Biochemist: The target is a response regulator transcription factor from an unclassified Variovorax: MSPSDLTVFVIDDDAAIRSSMERLIRSVGWRVESFASADAFLERLPVAGTCCLLLDVQLPGTTGVALQDLMCEQEWELPVVFLTGQGDVPTCAASMKKGAVDFLLKPVDDELLIGALRRGLERDVARREREAHRHGLQAHLDSLSPRERQVMDGVLCGRLNKQIASDMEISEKTVKVHRGRVMEKMGVRSVAELVSLCGADLVARASAAKRESAPAD

The starting binder is a nanobody: EVQLVESGGGLVQAGGSLRLSCAASGFTVGSYIMYWYRQAPGKEREWVAAIRKDGSTDYADSVKGRFTISRDNSKNTVYLQMNSLKPEDTAVYYCNVLLKGPDGLVYLYWGQGTQVTVSS

In silico complex, binder last:
Amino acid sequence: MSPSDLTVFVIDDDAAIRSSMERLIRSVGWRVESFASADAFLERLPVAGTCCLLLDVQLPGTTGVALQDLMCEQEWELPVVFLTGQGDVPTCAASMKKGAVDFLLKPVDDELLIGALRRGLERDVARREREAHRHGLQAHLDSLSPRERQVMDGVLCGRLNKQIASDMEISEKTVKVHRGRVMEKMGVRSVAELVSLCGADLVARASAAKRESAPAD
Amino acid sequence: EVQLVESGGGLVQAGGSLRLSCAASGFTVGSYIMYWYRQAPGKEREWVAAIRKDGSTDYADSVKGRFTISRDNSKNTVYLQMNSLKPEDTAVYYCNVLLKGPDGLVYLYWGQGTQVTVSS
Repeated sequence: MSPSDLTVFVIDDDAAIRSSMERLIRSVGWRVESFASADAFLERLPVAGTCCLLLDVQLPGTTGVALQDLMCEQEWELPVVFLTGQGDVPTCAASMKKGAVDFLLKPVDDELLIGALRRGLERDVARREREAHRHGLQAHLDSLSPRERQVMDGVLCGRLNKQIASDMEISEKTVKVHRGRVMEKMGVRSVAELVSLCGADLVARASAAKRESAPAD
Repeated sequence: EVQLVESGGGLVQAGGSLRLSCAASGFTVGSYIMYWYRQAPGKEREWVAAIRKDGSTDYADSVKGRFTISRDNSKNTVYLQMNSLKPEDTAVYYCNVLLKGPDGLVYLYWGQGTQVTVSS
């Protein structure tokens, strides 16, 4: 990821702070956009690409803590580094528990600030990678017919073609056809690749679904 | 498609009351935080009230005790009951919502607004 593909958003009502942070952040090679209020930042949405938010706690109108609360409630995983003029241990602890990358006091050492922002950007790279994988996997899953999905679930549970055929009340030959289509549509060449692509969560769901179809007594 | 449509604005005398409605489509109002904002002529848009997923509410200091936000999930609609109106409440009132779209990006959606005018 090129540094020019990375963006830091700065929210601080002090123009001198915004100007100095813009200069510092640009000196590292990152893009920067700054805002005088949380509401101005919200008007900028959507924001795309890999980013991190440098957020003052005490803002007029919507506070930095209130903006963090909004992001948490809406499952918006934008990394946040707080920068504040006054330290408050309970506020710091609450913000870090909510997932802030760091909580820094003004005036801040340049190296400490850039280190915190770098950790935020790295967290956002990881998030974007997880979302891209999830999106790609979902597209593959959406391409499957209901019958193909049932066959895939059986394969993920480790069932033989004979067992899948029995469970679905179809021929083994029909299971083999569906299995071939599953491998093609999922873009894999082996059961091992299919398991790796789907991950533990899908394997667990397939096992749970199979248990529900088993008769009691 | 996400849509928000405000209604219920109008002209009212100071001390009077109005109820605004925000009808939503393309999402379920009970699943998101819903907001009311207002924008007076020549001023920036300002937050007025919010209602959270769990039904808890919050208000700007300038309207506390006079305005009440509520929702009706069966009608997919959010309301703003405005009592004891003052000339300084004159503004276009907007509802909004923050949603993650299918592309994974977070969007801020606004209605077109409804005018409230409070005469002295």

Where does it sit?

Structural biologist: On a patch combining the target's hydrophobic Leu42, Pro46, Leu70 and Trp76 with its acidic Glu43 and Glu73. All three CDR loops take part, along with some framework. Numbering is sequential along each chain. The structures are predictions, and every effect on binding is computed from them rather than measured.

Biochemist: The first step is Y32Q with L98V. Is the effect on affinity positive, negative, or null?

Structural biologist: Positive, by prediction, so both substitutions enter the parent sequence. In CDR1, Tyr32 only grazes the target's Gln74, whereas Gln32 hydrogen-bonds to it. In CDR3, the shorter Val98 keeps target Leu70 but gives up Trp76. Either change could account for the gain.

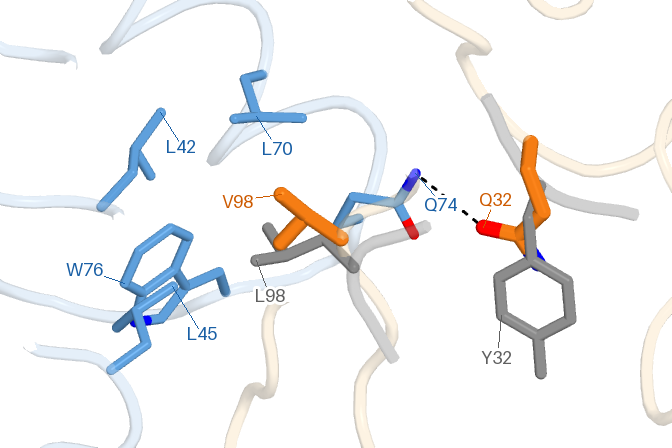
Y32Q and L98V near target Leu70, Gln74 and Trp76, with old side chains gray, new ones orange and target residues blue. Each close-up shows one of several predicted models, with close polar atoms joined by dashes; a bond that most other predictions lack is treated as absent in the text.

Biochemist: Say whether I33R with P102D raises binding.

Structural biologist: It is predicted to, and both are kept. Ile33 lies against target Leu70 and Glu73. Arginine, with its hydrocarbon stem and charged tip, retains the first contact and turns the second into a salt bridge. The binder's Lys100 backbone also gains a hydrogen bond to target Gln74. Neither residue at 102 makes lasting contact.

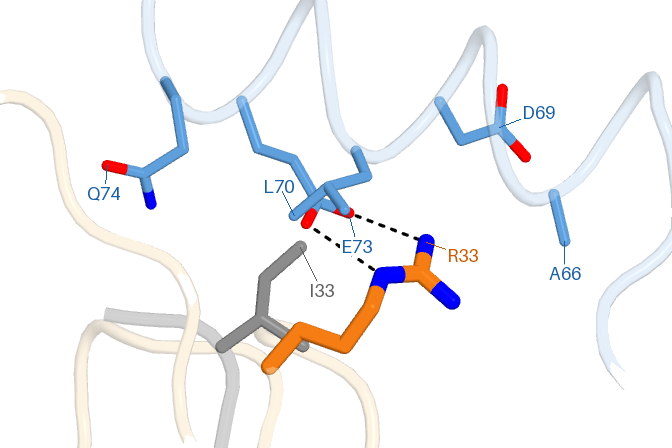
I33R near target Leu70 and Glu73.

Biochemist: Estimate whether R33N with L99R improves, impairs, or maintains binding.

Structural biologist: It likely impairs it, by a large computed margin. Asn33 trades the salt bridge for a hydrogen bond to target Glu73 and leaves Leu70. CDR3 position 99 skims target Gln74 either way. The Lys100 backbone bond disappears, as does framework Trp47's contact with target Gly61. The parent sequence stands.

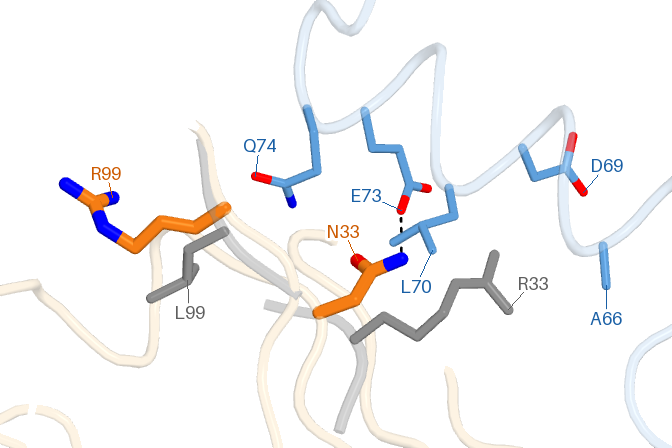
R33N and L99R near target Leu70, Glu73 and Gln74.

Biochemist: Is binding preserved, improved, or reduced following K53F with L99F?

Structural biologist: Reduced in the model, so neither stays. CDR2 position 53 still rests on target Glu73, and 99 still skims Gln74. Removing a positive charge beside a glutamate may hurt, and the binder again loses those Trp47 and Lys100 contacts.

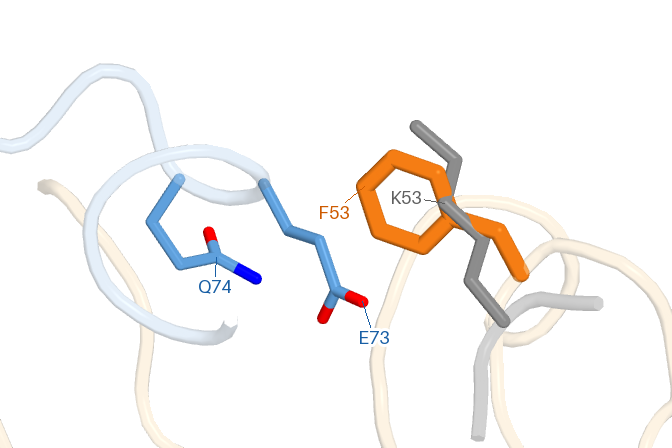
K53F near target Glu73 and Gln74.

Biochemist: Is the effect of L99F with L105V positive, negative, or null?

Structural biologist: Strongly negative for predicted affinity, and both are dropped. CDR3's Leu105 sits against target Pro46, which valine hardly reaches, while Phe99 stays marginal. Lost packing may explain it, despite a new contact between binder Leu108 and target Leu45, but phenylalanine could share the blame.

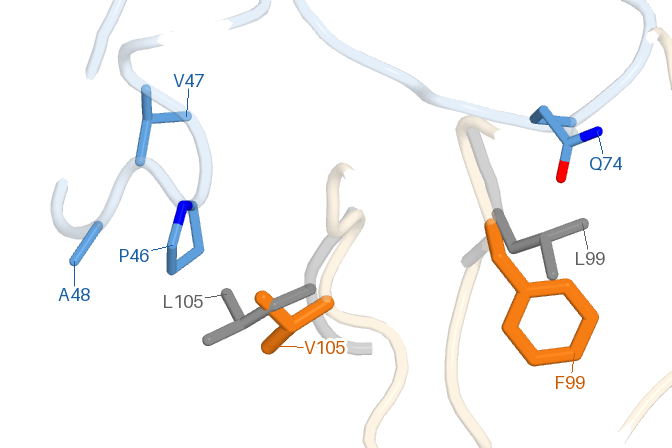
L99F and L105V near target Pro46, Ala48 and Gln74.

Biochemist: Does V106A with L108I raise binding?

Structural biologist: It doesn't; predicted binding falls, so the parent sequence holds. In CDR3, Ala106 keeps target Trp76 and adds Leu45, while Ile108 keeps target Leu42 but loses Glu43. The binder's Val98 and Lys100 pick up packing, yet Lys100 loses its backbone bond, suggesting the loop settles less favorably.

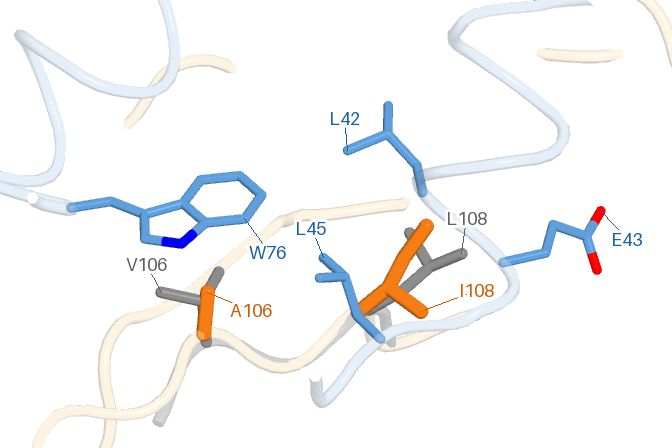
V106A and L108I near target Leu42, Glu43, Leu45 and Trp76.

Biochemist: What is your estimate for R33G with V98I?

Structural biologist: Expected binding is severely impaired, and neither is kept. Glycine has no side chain to cover target Leu70 or pair with Glu73. Ile98 adds target Leu42 to Leu70, but the backbones of binder residues 98 and 100 both lose their bonds to target Gln74. Contacts gained elsewhere apparently cannot compensate.

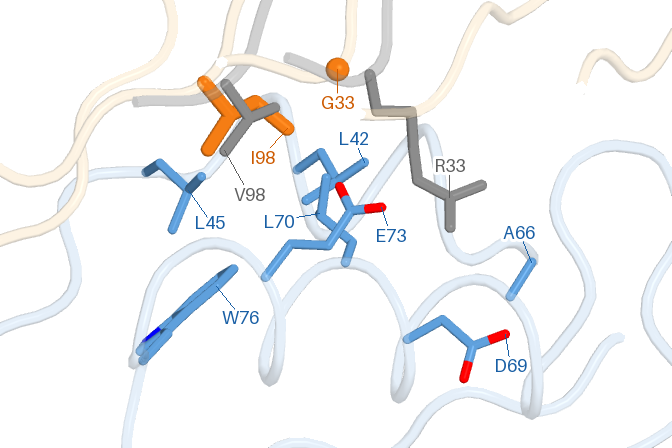
R33G and V98I near target Leu42, Leu70 and Glu73.

Biochemist: Following Q32I with R33H, is binding preserved, improved, or reduced?

Structural biologist: Reduced, by prediction, so both are discarded. Ile32 cannot make glutamine's hydrogen bond to target Gln74. His33 still touches target Leu70 and hydrogen-bonds to Glu73, but it is shorter than arginine and mostly uncharged. Either difference could matter.

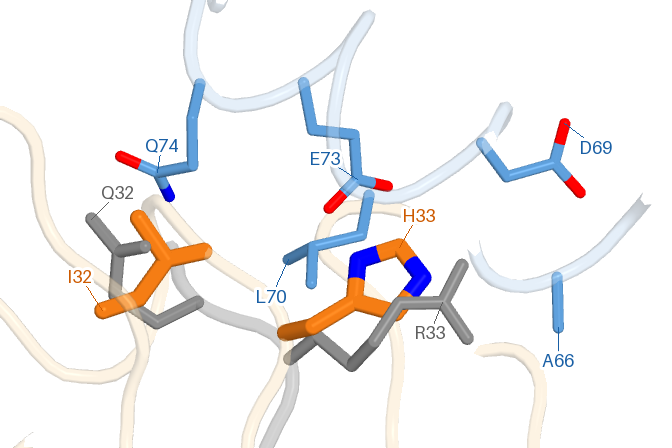
Q32I and R33H near target Leu70, Glu73 and Gln74.

Biochemist: V98L with D102P restores two starting residues. Positive, negative, or null?

Structural biologist: Negative in the model, so Val98 and Asp102 stay. Leu98 keeps valine's contacts and adds target Leu42, and 102 still has no stable partner. However, binder Trp47 leaves target Gly61 and the Lys100 backbone bond goes. Extra bulk at 98 may shift how the nanobody sits.

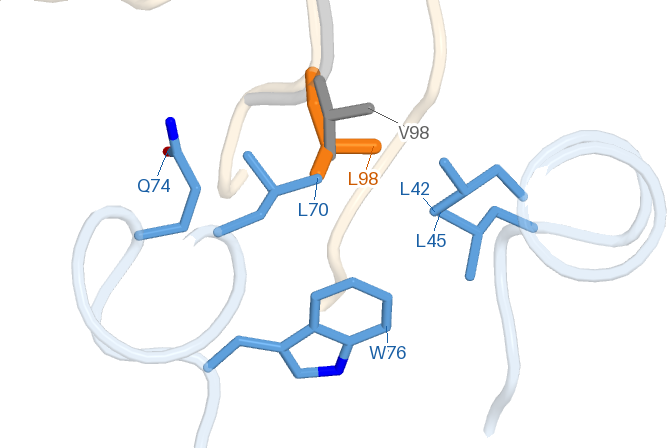
V98L near target Leu42, Leu70 and Gln74.

Biochemist: Say whether V98M with K100T raises binding.

Structural biologist: It doesn't; it lowers predicted binding sharply, and the pair is dropped. Met98 spreads beyond target Leu70 to Leu42, Gln74 and Trp76. But Thr100 loses lysine's hydrogen bonds to target Gln74 and the Glu75 backbone. The binder's Gln32, Tyr37 and Trp47 also lose contacts, so the disturbance seems to reach the framework.

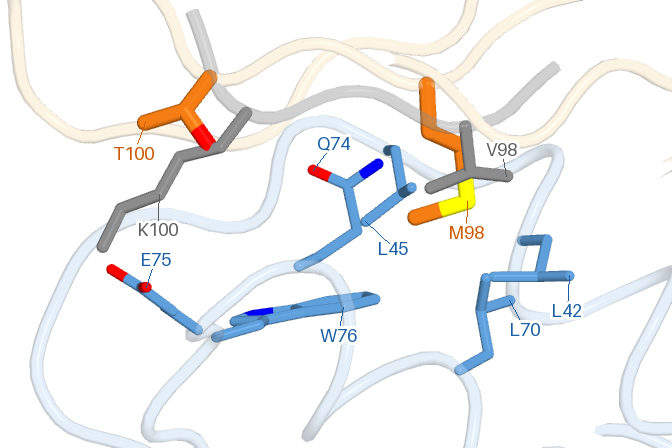
V98M and K100T near target Leu70, Gln74, Glu75 and Trp76.

Biochemist: Estimate whether Y35V with L108P improves, impairs, or maintains binding.

Structural biologist: It likely improves it, according to the prediction, and both join the parent sequence. Tyr35 in CDR1 only brushes target Thr62 and Leu70, and valine makes no lasting contact. Pro108 exchanges target Leu42 and Glu43 for Leu45. Binder Trp47 gains target Asp39, while Arg33 gives up its salt bridge and hydrogen-bonds to target Thr62. A smaller residue and a stiffer loop may let the binder reseat, and that bridge appears dispensable.

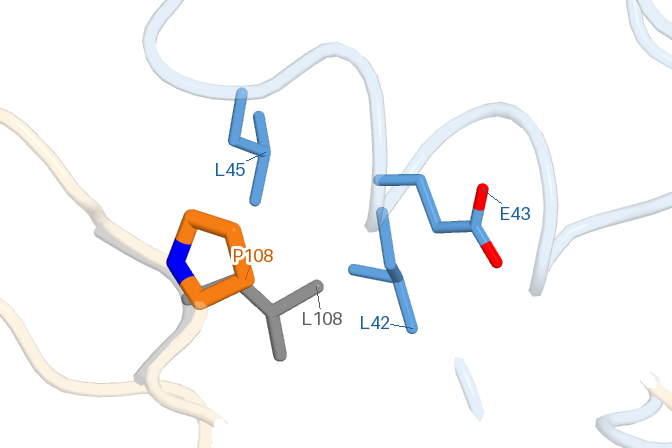
L108P near target Leu42, Glu43 and Leu45.

Biochemist: Is binding preserved, improved, or reduced following L99K with Y107K?

Structural biologist: Preserved, as computed, so the parent sequence is unchanged. Lys99 remains marginal, and Lys107 in CDR3 loosens tyrosine's contact with target Pro46. A new hydrogen bond from binder Lys100 to the target's Gln74 backbone may offset that.

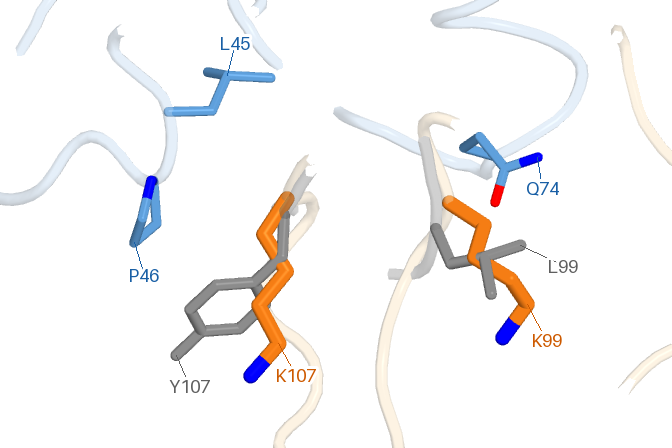
L99K and Y107K near target Leu45, Pro46 and Gln74.

Biochemist: Is the effect of V98M with K100S positive, negative, or null?

Structural biologist: Strongly negative, by prediction, and neither stays. Met98 swaps target Leu70 for Leu45 and gains a backbone bond to Gln74. Ser100 bonds to the target's Gln74 backbone but lacks lysine's link to Glu75, perhaps for want of reach. Binder Arg33 also releases target Thr62, and framework Trp110 leaves target Glu43.

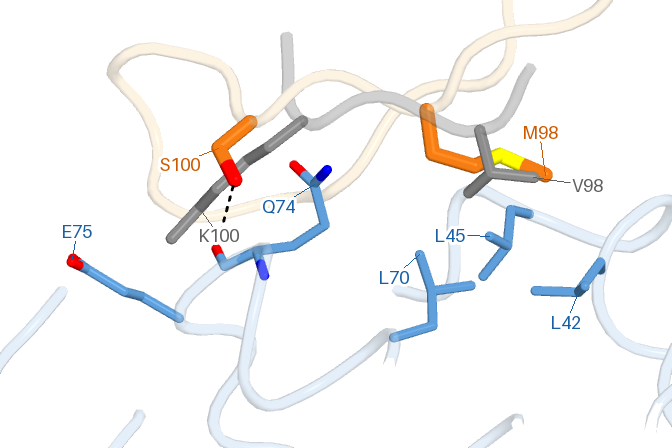
V98M and K100S near target Leu45, Leu70, Gln74 and Glu75.

Biochemist: Does L99M with L105I raise binding?

Structural biologist: It doesn't; modelled binding is flat, so neither is adopted. Met99 skims target Gln74 as leucine does, and Ile105 keeps target Pro46, suggesting an equally large side chain suffices. Binder Lys53 leaves target Glu73, while the binder's Arg33 and Lys100 add contacts.

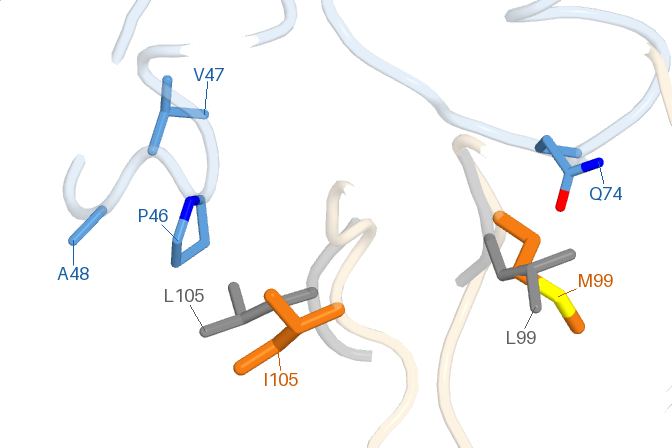
L99M and L105I near target Pro46, Ala48 and Gln74.

Biochemist: And your estimate for R33I with V98L?

Structural biologist: Predicted binding is greatly impaired, so both are rejected. Ile33 lies against target Leu70, Glu73 and Gln74 but cannot hydrogen-bond to Thr62. Leu98 trades target Leu42 for Leu45. The Lys100 backbone bond goes, along with framework contacts to target Asp39 and Glu43. The new packing seems a poor exchange.

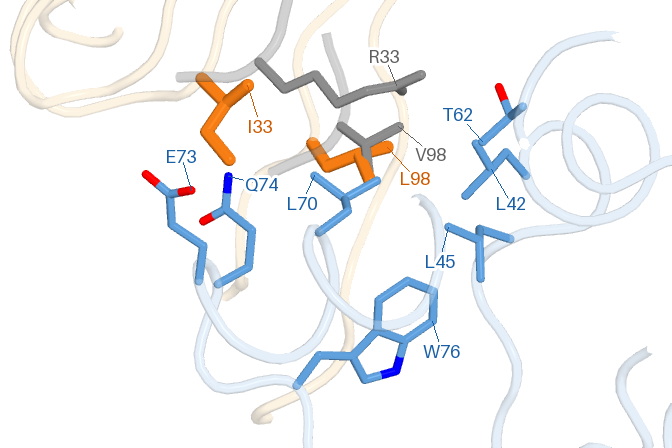
R33I and V98L near target Leu42, Leu45, Thr62 and Leu70.

Biochemist: Which design comes out best?

Structural biologist: The one carrying Y32Q, I33R, Y35V, L98V, P102D and L108P. Its interface is confidently modelled, and it is predicted to bind far better than the start: EVQLVESGGGLVQAGGSLRLSCAASGFTVGSQRMVWYRQAPGKEREWVAAIRKDGSTDYADSVKGRFTISRDNSKNTVYLQMNSLKPEDTAVYYCNVVLKGDDGLVYPYWGQGTQVTVSS

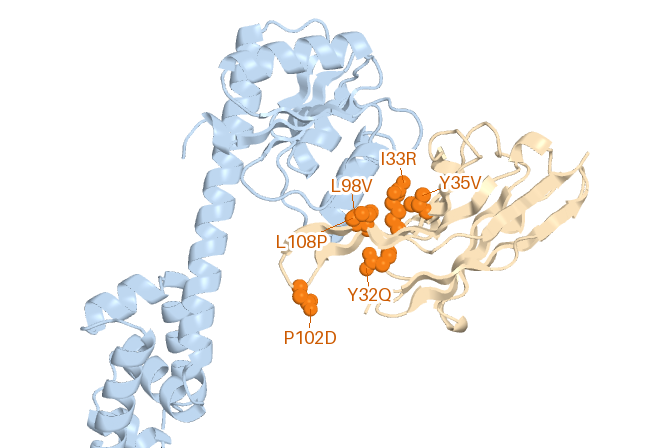
The final complex, with the target pale blue, the binder pale orange and the substituted side chains as orange spheres.

Biochemist: So what does this target want from a binder?

Structural biologist: Substitutions come in pairs here, so individual preferences are inferences. The predictions favor compact hydrophobic residues, Val98 and Pro108, against the target's Leu42, Leu45 and Leu70. Around them they favor long polar side chains: Gln32 for target Gln74, Arg33 for target Thr62 or Glu73, and Lys100 for target Gln74 and Glu75. Leucine or isoleucine at 105 covers target Pro46, and Val106 meets target Trp76. Framework Tyr37, Arg45, Trp47 and Trp110 hold the target's Asp39 and Glu43.

Binder position 99 tolerates lysine or methionine without evident gain. The predictions argue against replacing Arg33, enlarging Val98, or shortening Lys100 or Leu105, and against adding packing at the cost of the surrounding hydrogen bonds.